The target is a squalene cyclase N-terminal domain-containing protein from a marine sediment metagenome.

Target sequence, possibly one domain of the protein: MKALLDLLTERQRQSGMWSADHDDGHTSQDWDRFIRCRLDEFYSDNPGGGTTPERRRRELMIHIAALALAALEADDRGGLAMRT

Starting nanobody, numbered sequentially along the chain: QVQLQESGGGLVQAGGSLRLSCAASGRTFSIRGMGWFRQAPGKEREFVATISWNSGFTYYTDSVKGRFTISRDNAKNTVYLQMNSLKPDDTAVYYCAASTSWDFFFPGPQAYNYWGQGTQVTVSS

Here is the predicted structure of the unmutated complex.
Amino acid sequence: MKALLDLLTERQRQSGMWSADHDDGHTSQDWDRFIRCRLDEFYSDNPGGGTTPERRRRELMIHIAALALAALEADDRGGLAMRT
Amino acid sequence: QVQLQESGGGLVQAGGSLRLSCAASGRTFSIRGMGWFRQAPGKEREFVATISWNSGFTYYTDSVKGRFTISRDNAKNTVYLQMNSLKPDDTAVYYCAASTSWDFFFPGPQAYNYWGQGTQVTVSS
Repeated sequence: MKALLDLLTERQRQSGMWSADHDDGHTSQDWDRFIRCRLDEFYSDNPGGGTTPERRRRELMIHIAALALAALEADDRGGLAMRT
Repeated sequence: QVQLQESGGGLVQAGGSLRLSCAASGRTFSIRGMGWFRQAPGKEREFVATISWNSGFTYYTDSVKGRFTISRDNAKNTVYLQMNSLKPDDTAVYYCAASTSWDFFFPGPQAYNYWGQGTQVTVSS
């Protein structure tokens, strides 16, 4: 279950940085924009020599999955994540 | 590792404009996003705007949308905040901030690693 452990580790890191109130105020369009931004930055980034293309792509996937999970958690709390 | 210096604050009448600048120095290659926060007396520091360093993605708090524009000049390692149609409620110390992580587009101060000293903006009625 390495993928789930990596995802939960990232969510724990993020939850230490953001409040539930902050996340609950984001609409579906906001979450879409955040995911798109992360993708755009991946293709614009100039990575150093401390990583491989495969590790960079795995990190990207973990971050995108964590953003999606944050949106679902906000929806479970009754936030705006599924509204336009 | 990264030092940030704001400039451009001052006193302006309601309806007026100001342009803030924030110059970054040091290990600027690690910056992934930069933004502006503001803090009025007796209030918590609040997010204003952010810009991604490489792709130009921008995000604004609702109260400034349509009035403020964040932009960047990567050659000068500088971010700007053009503030138009200023209101007395915009009065605050404005802080420049920089993030070395992908969290910069989430408008919490915890997403930012480096902070400037702040510049005062005062909007008189």

All structures and effects described here come from computer prediction, not from measurement.

## Step 1: Position 55

Problem: The binder's S55, in CDR2, hydrogen-bonds to the target's E41. What does S to R at position 55 do?

Solution: The replacement is predicted to be neutral, so the starting design remains the parent, the best design so far. R55 keeps a backbone hydrogen bond to E41 and lies against the target's E41 and S44. It forms no salt bridge, which may be why the added charge brings nothing.

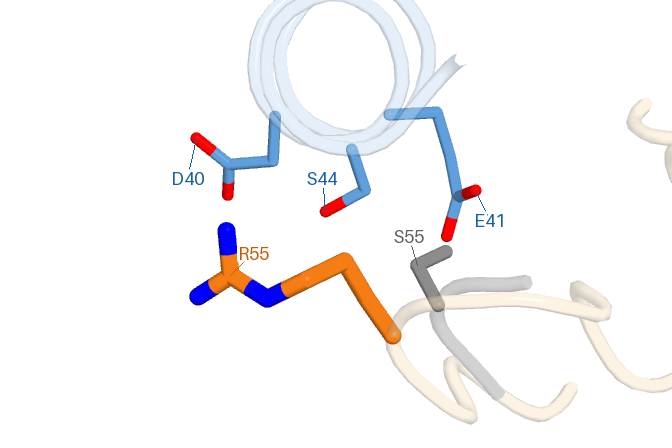
S to R at position 55 near D40, E41 and S44, with the old side chain gray, the new one orange and target residues blue. Each close-up shows one of several predicted models, with close polar atoms joined by dashes; the text follows the consensus of the predictions, so the two can differ.

## Step 2: Position 103

Problem: In CDR3, D103 forms a salt bridge with the target's R13 and touches M17, but sits near the like-charged E10. How does D to N at position 103 fare?

Solution: Predicted affinity holds steady, and the parent stays. N103 hydrogen-bonds to R13 and still touches M17. Relief from repulsion by E10 may offset the lost salt bridge.

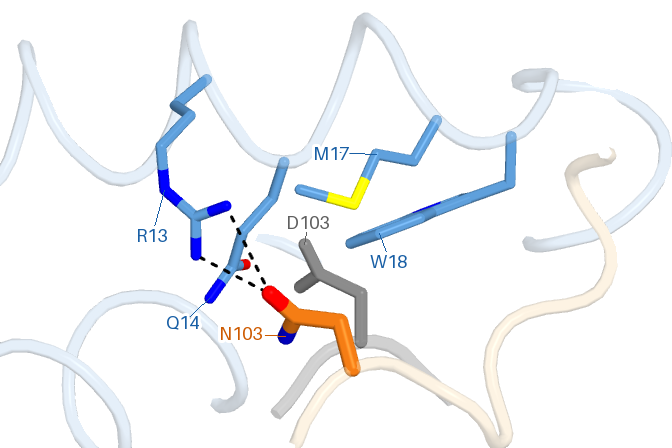
D to N at position 103, beside the target's R13, Q14, M17 and W18.

## Step 3: Position 106

Problem: F106, in CDR3, rests against the target's hydrophobic W18, W31, F34 and L67. What follows from F to K at position 106?

Solution: The variant comes out ahead in the prediction and becomes the parent. K106 still packs against W18 and F34 while reaching the target's D23 for a salt bridge. The binder's D103 also gains a hydrogen bond to W18. A flexible chain may fit here better than a rigid ring, letting the loop settle.

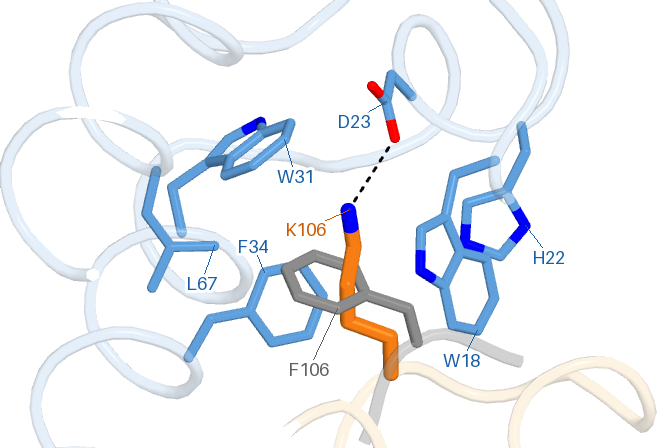
F to K at position 106, among the target's W18, H22, D23, W31, F34 and L67.

## Step 4: Position 102

Problem: W102, in CDR3, contacts the target's R38, H63 and L67, with a hydrogen bond to H63. What is the effect of W to R at position 102?

Solution: Predicted affinity falls sharply, and the parent is kept. The model cannot place the variant reliably, so no new contacts can be read. Arginine's broad charged group may fit poorly here, but that is conjecture.

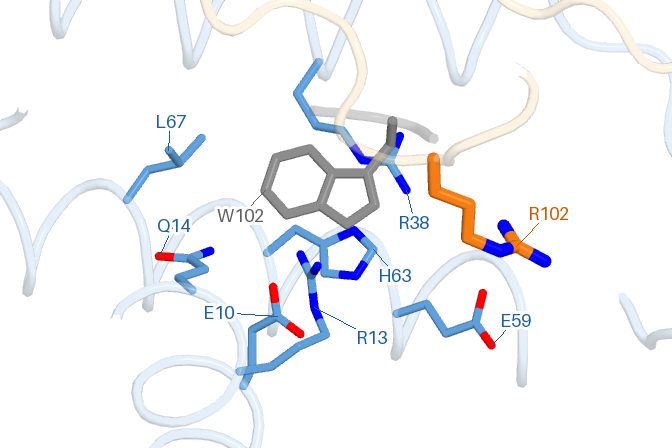
W to R at position 102, overlaid on the parent's pose near the target's E10, R13, R38 and H63.

## Step 5: Position 110

Problem: Q110, in CDR3, leans on the target's M17 and W18. Does Q to E at position 110 change the picture?

Solution: It is predicted to destabilize the complex and is dropped. E110 retains M17 but loses W18, and the binder's D103 and W102 lose their hydrogen bonds to W18 and H63, respectively. A negative charge probably sits less comfortably on this nonpolar surface than an amide does.

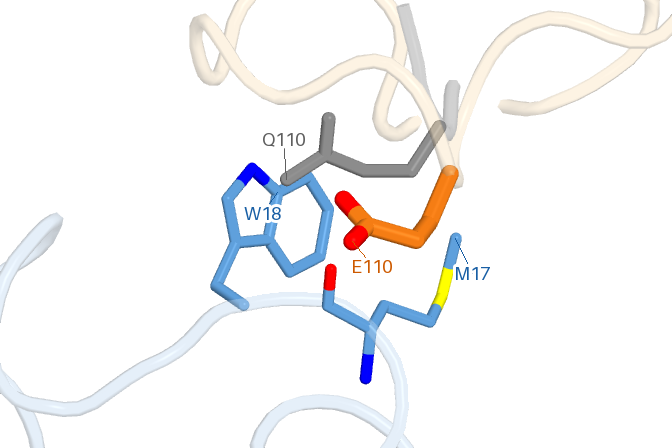
Q to E at position 110, next to the target's M17 and W18.

## Step 6: Position 54

Problem: N54, in CDR2, touches S44 in a loop of the target. What comes of N to R at position 54?

Solution: The variant is level with the parent in the prediction and is not kept. R54 holds on to S44 and adds a salt bridge with the target's D45. Competition from water may leave such an ion pair with little net value.

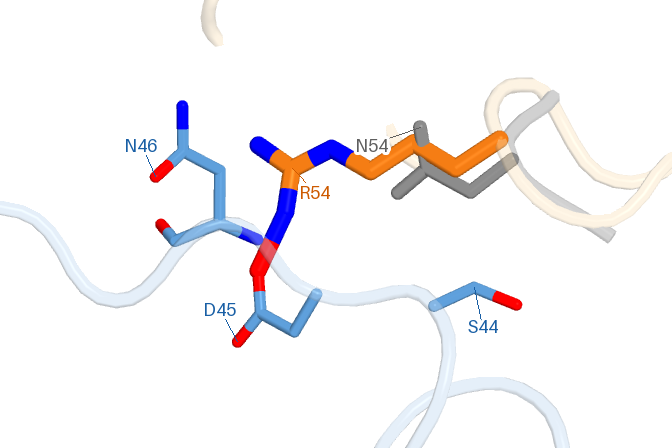
N to R at position 54, by the target's S44, D45 and N46.

## Step 7: Position 57

Problem: F57, in CDR2, lies against the target's helix at R33 and C37. What happens with F to L at position 57?

Solution: Predicted affinity barely moves, and the parent stands. L57 keeps C37 but loses R33, suggesting that the contact with C37 is enough and the ring is optional.

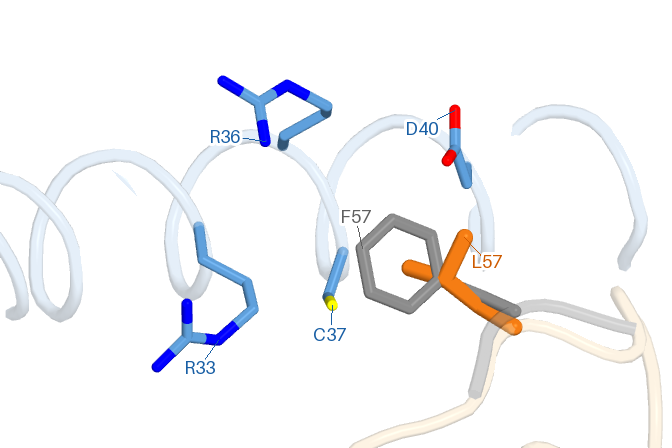
F to L at position 57, facing the target's R33, R36, C37 and D40.

## Step 8: Position 102

Problem: The parent's W102 still meets the target's R38, H63 and L67. How does W to K at position 102 compare?

Solution: Predicted affinity increases, and this variant is the new parent. K102 forms a salt bridge with the target's E10 and packs against H63 and R13, despite sharing the charge of R13. Since arginine fares so badly here, positive charge alone cannot explain the gain. Lysine's slimmer tip may reach E10 more easily.

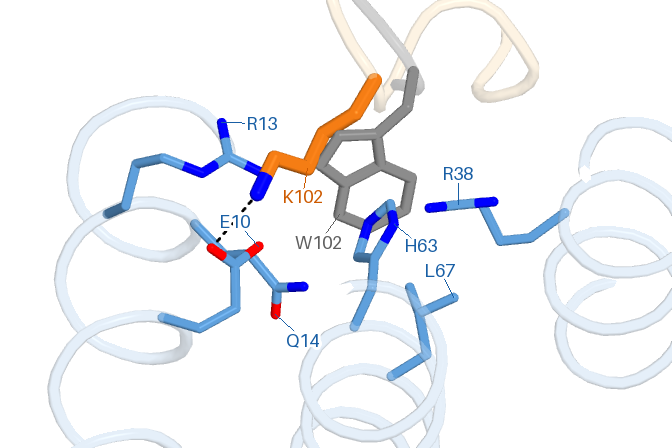
W to K at position 102, among the target's E10, R13, R38, H63 and L67.

## Step 9: Position 106

Problem: K106 packs against the target's W18 and F34 and pairs with D23. With K102 now present, what does K to F at position 106 do?

Solution: The reversal is predicted to be strongly deleterious, so lysine stays. F106 touches W18 and L67 but not D23 or F34, and the binder's D103 and Q110 lose interactions with W18. As step 3 suggests, the ring seems to disturb how the loop sits.

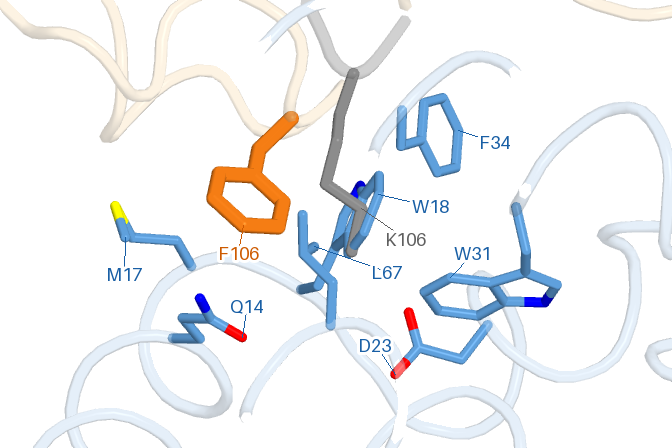
K to F at position 106, near the target's W18, D23, W31, F34 and L67.

## Step 10: Positions 102, 106 and 108

Problem: K102 pairs with the target's E10, K106 pairs with D23, and G108 in CDR3 only grazes W18. What is the joint effect of K to W at position 102, K to F at position 106 and G to L at position 108?

Solution: The variant comes out far behind in the prediction and is discarded. The lysine salt bridges disappear, W102 lies against the target's R38, E41, D45 and H63, and F106 meets W18 and L67. L108 adds packing with W18 and H22. Phenylalanine at 106 is costly by itself, so the result says little about leucine.

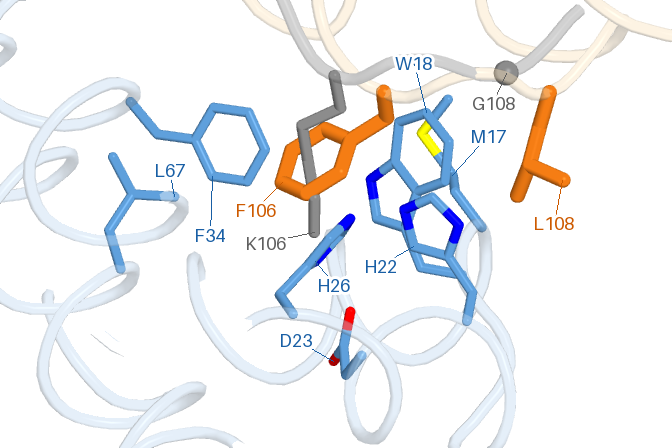
K to F at position 106 and G to L at position 108, around the target's W18, H22, D23 and L67.

## Step 11: Position 106

Problem: K106 offers both packing, against the target's W18 and F34, and a charge for D23. Where does K to M at position 106 lead?

Solution: The replacement is predicted to be neutral, and K106 is retained. M106 preserves the packing without the salt bridge. Lysine's advantage over phenylalanine therefore probably owes more to its long, flexible shape than to its charge.

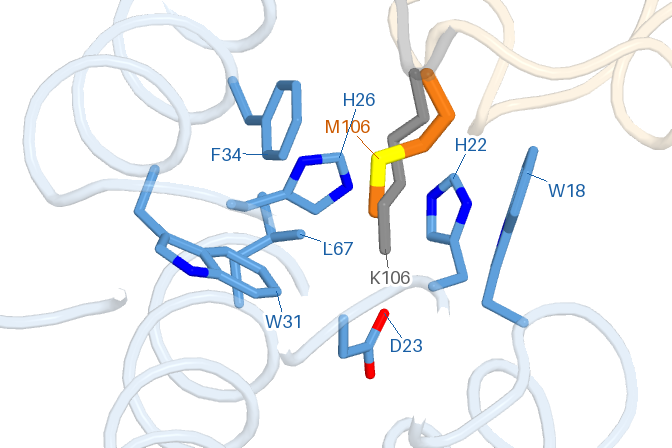
K to M at position 106, among the target's W18, D23, W31 and F34.

## Step 12: Positions 54, 59 and 108

Problem: N54 touches the target's S44 and hydrogen-bonds to D45, Y59 in CDR2 rests on R33, and G108 hardly reaches W18. How do N to Y at position 54, Y to F at position 59 and G to W at position 108 fare together?

Solution: The combination is predicted to stabilize the complex and becomes the parent. Y54 packs against the target's N46 and P47, F59 keeps R33, and W108 spreads across W18, H22 and H26. The binder's K106 also gains hydrogen bonds to these histidines. The added aromatic surface plausibly helps, though no single replacement can be credited.

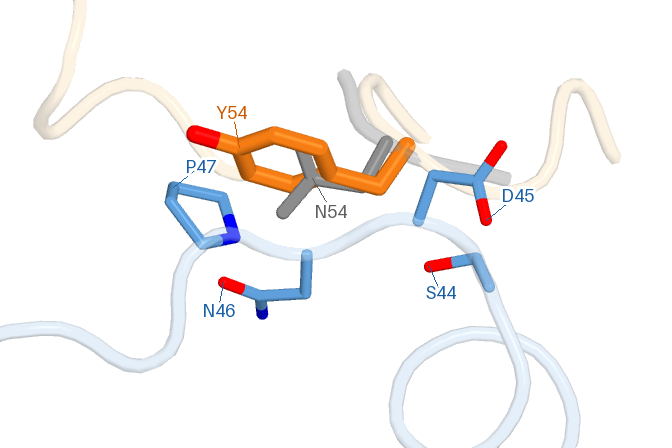
N to Y at position 54, alongside the target's S44, D45, N46 and P47.

## Step 13: Position 32

Problem: R32, in CDR1, forms a salt bridge with the target's E41 but lies near the like-charged R38. What does R to D at position 32 bring?

Solution: Predicted affinity decreases steeply, and R32 stays. No trustworthy bound arrangement emerges. Aspartate probably turns attraction to E41 into repulsion, outweighing any benefit near R38.

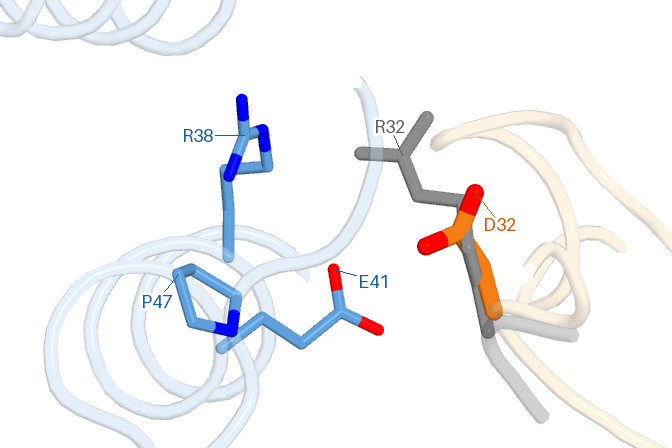
R to D at position 32, with the target's R38, E41 and P47.

## Step 14: Position 110

Problem: Q110 still contacts the target's M17 and W18, now with W108 nearby. What does Q to E at position 110 do in this parent?

Solution: It is predicted to destabilize the complex severely and is again dropped. E110 loses W18 and only brushes M17. The repeated loss supports the idea that this surface disfavors negative charge.

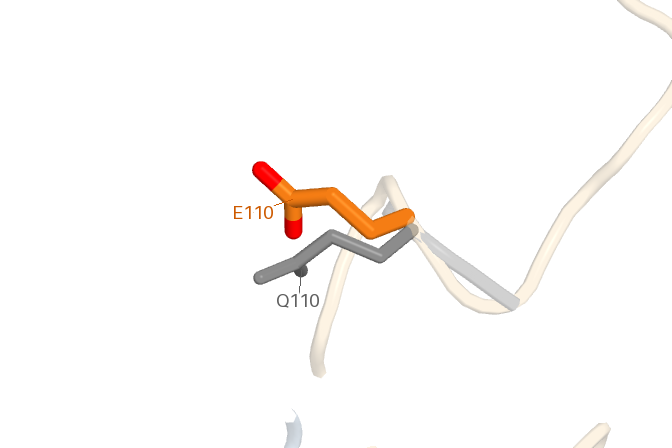
Q to E at position 110, with the parent overlaid on the variant's pose and no target residue near enough to draw.

## Step 15: Positions 103, 105 and 107

Problem: In CDR3, D103 bonds with the target's R13 and W18, F105 nestles among F34, C37, R38, H63 and L67, and P107 skims R33 and F34. What results from D to S at position 103, F to T at position 105 and P to V at position 107?

Solution: The set is predicted to be highly deleterious, leaving the parent in place, and the model finds no convincing way to dock it. Threonine is probably too small to replace the ring at 105, but losing the aspartate's bonds or the proline's stiffness could also contribute.

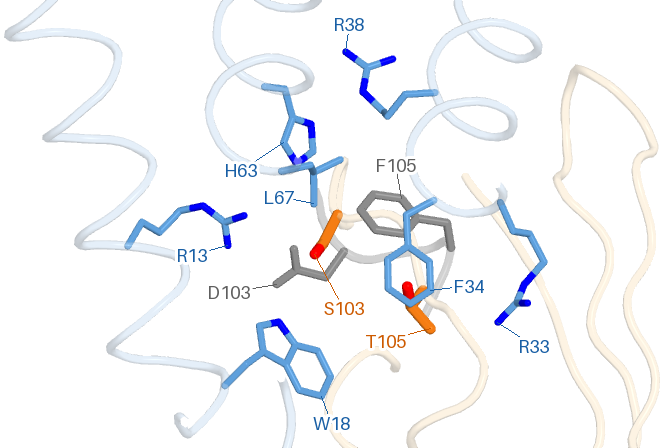
F to T at position 105 and D to S at position 103, overlaid on the parent's pose near the target's R13, W18, F34, H63 and L67.

## Step 16: Position 57

Problem: F57 now contacts the target's R33, R36 and C37. Does F to Y at position 57 make a difference?

Solution: Predicted affinity is essentially unchanged, so F57 remains. Y57 keeps R33 and C37, loses R36, and makes no new hydrogen bond to the target. As with leucine, the site appears tolerant.

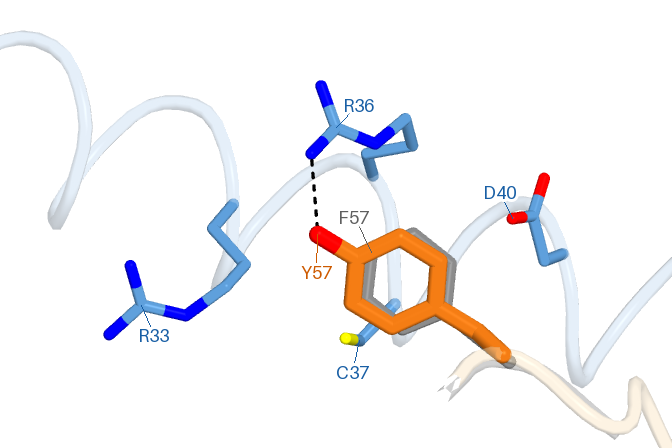
F to Y at position 57, against the target's R33, R36, C37 and D40.

## What the predictions favor

The best design is the parent from step 12, which differs from the start by Y54, F59, K102, K106 and W108. It comes out far ahead of the starting nanobody in the prediction, with a confidently modelled interface.

Final sequence: QVQLQESGGGLVQAGGSLRLSCAASGRTFSIRGMGWFRQAPGKEREFVATISWYSGFTFYTDSVKGRFTISRDNAKNTVYLQMNSLKPDDTAVYYCAASTSKDFFKPWPQAYNYWGQGTQVTVSS

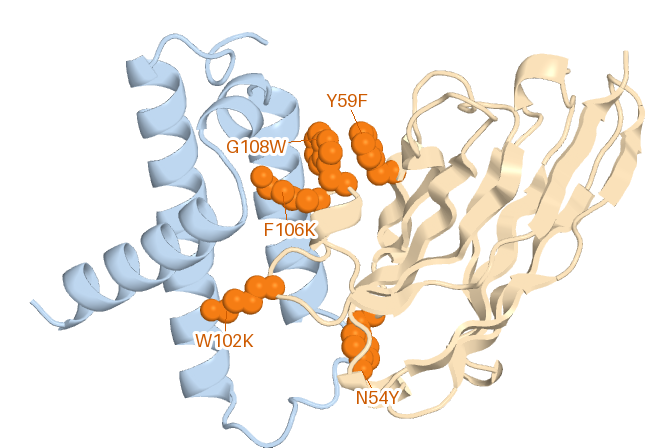
The whole final complex, with the target pale blue, the binder pale orange and side chains that differ from the start as orange spheres.

CDR3 carries most of the modelled interface. The predictions favor lysine at binder position 102 to reach the target's E10, and a long, flexible side chain, lysine or methionine, at 106 against W18 and F34. Position 103 accepts aspartate or asparagine as a partner for the target's R13, while 110 prefers neutral glutamine beside M17 and W18. The binder's F104 and F105 cover the target's helix around R38, and F105 looks like a hydrophobic anchor, though it is never replaced alone.

Outside CDR3, the predictions favor keeping the binder's R32 opposite the target's E41. Position 57 accepts phenylalanine, leucine or tyrosine against C37. Aromatic side chains at 54, 59 and 108 are favored as a group, whereas arginine at 54 or 55 adds nothing.

The replacements to avoid, according to the predictions, are arginine at 102, phenylalanine at 106, aspartate at 32, glutamate at 110, and the combination of serine at 103, threonine at 105 and valine at 107.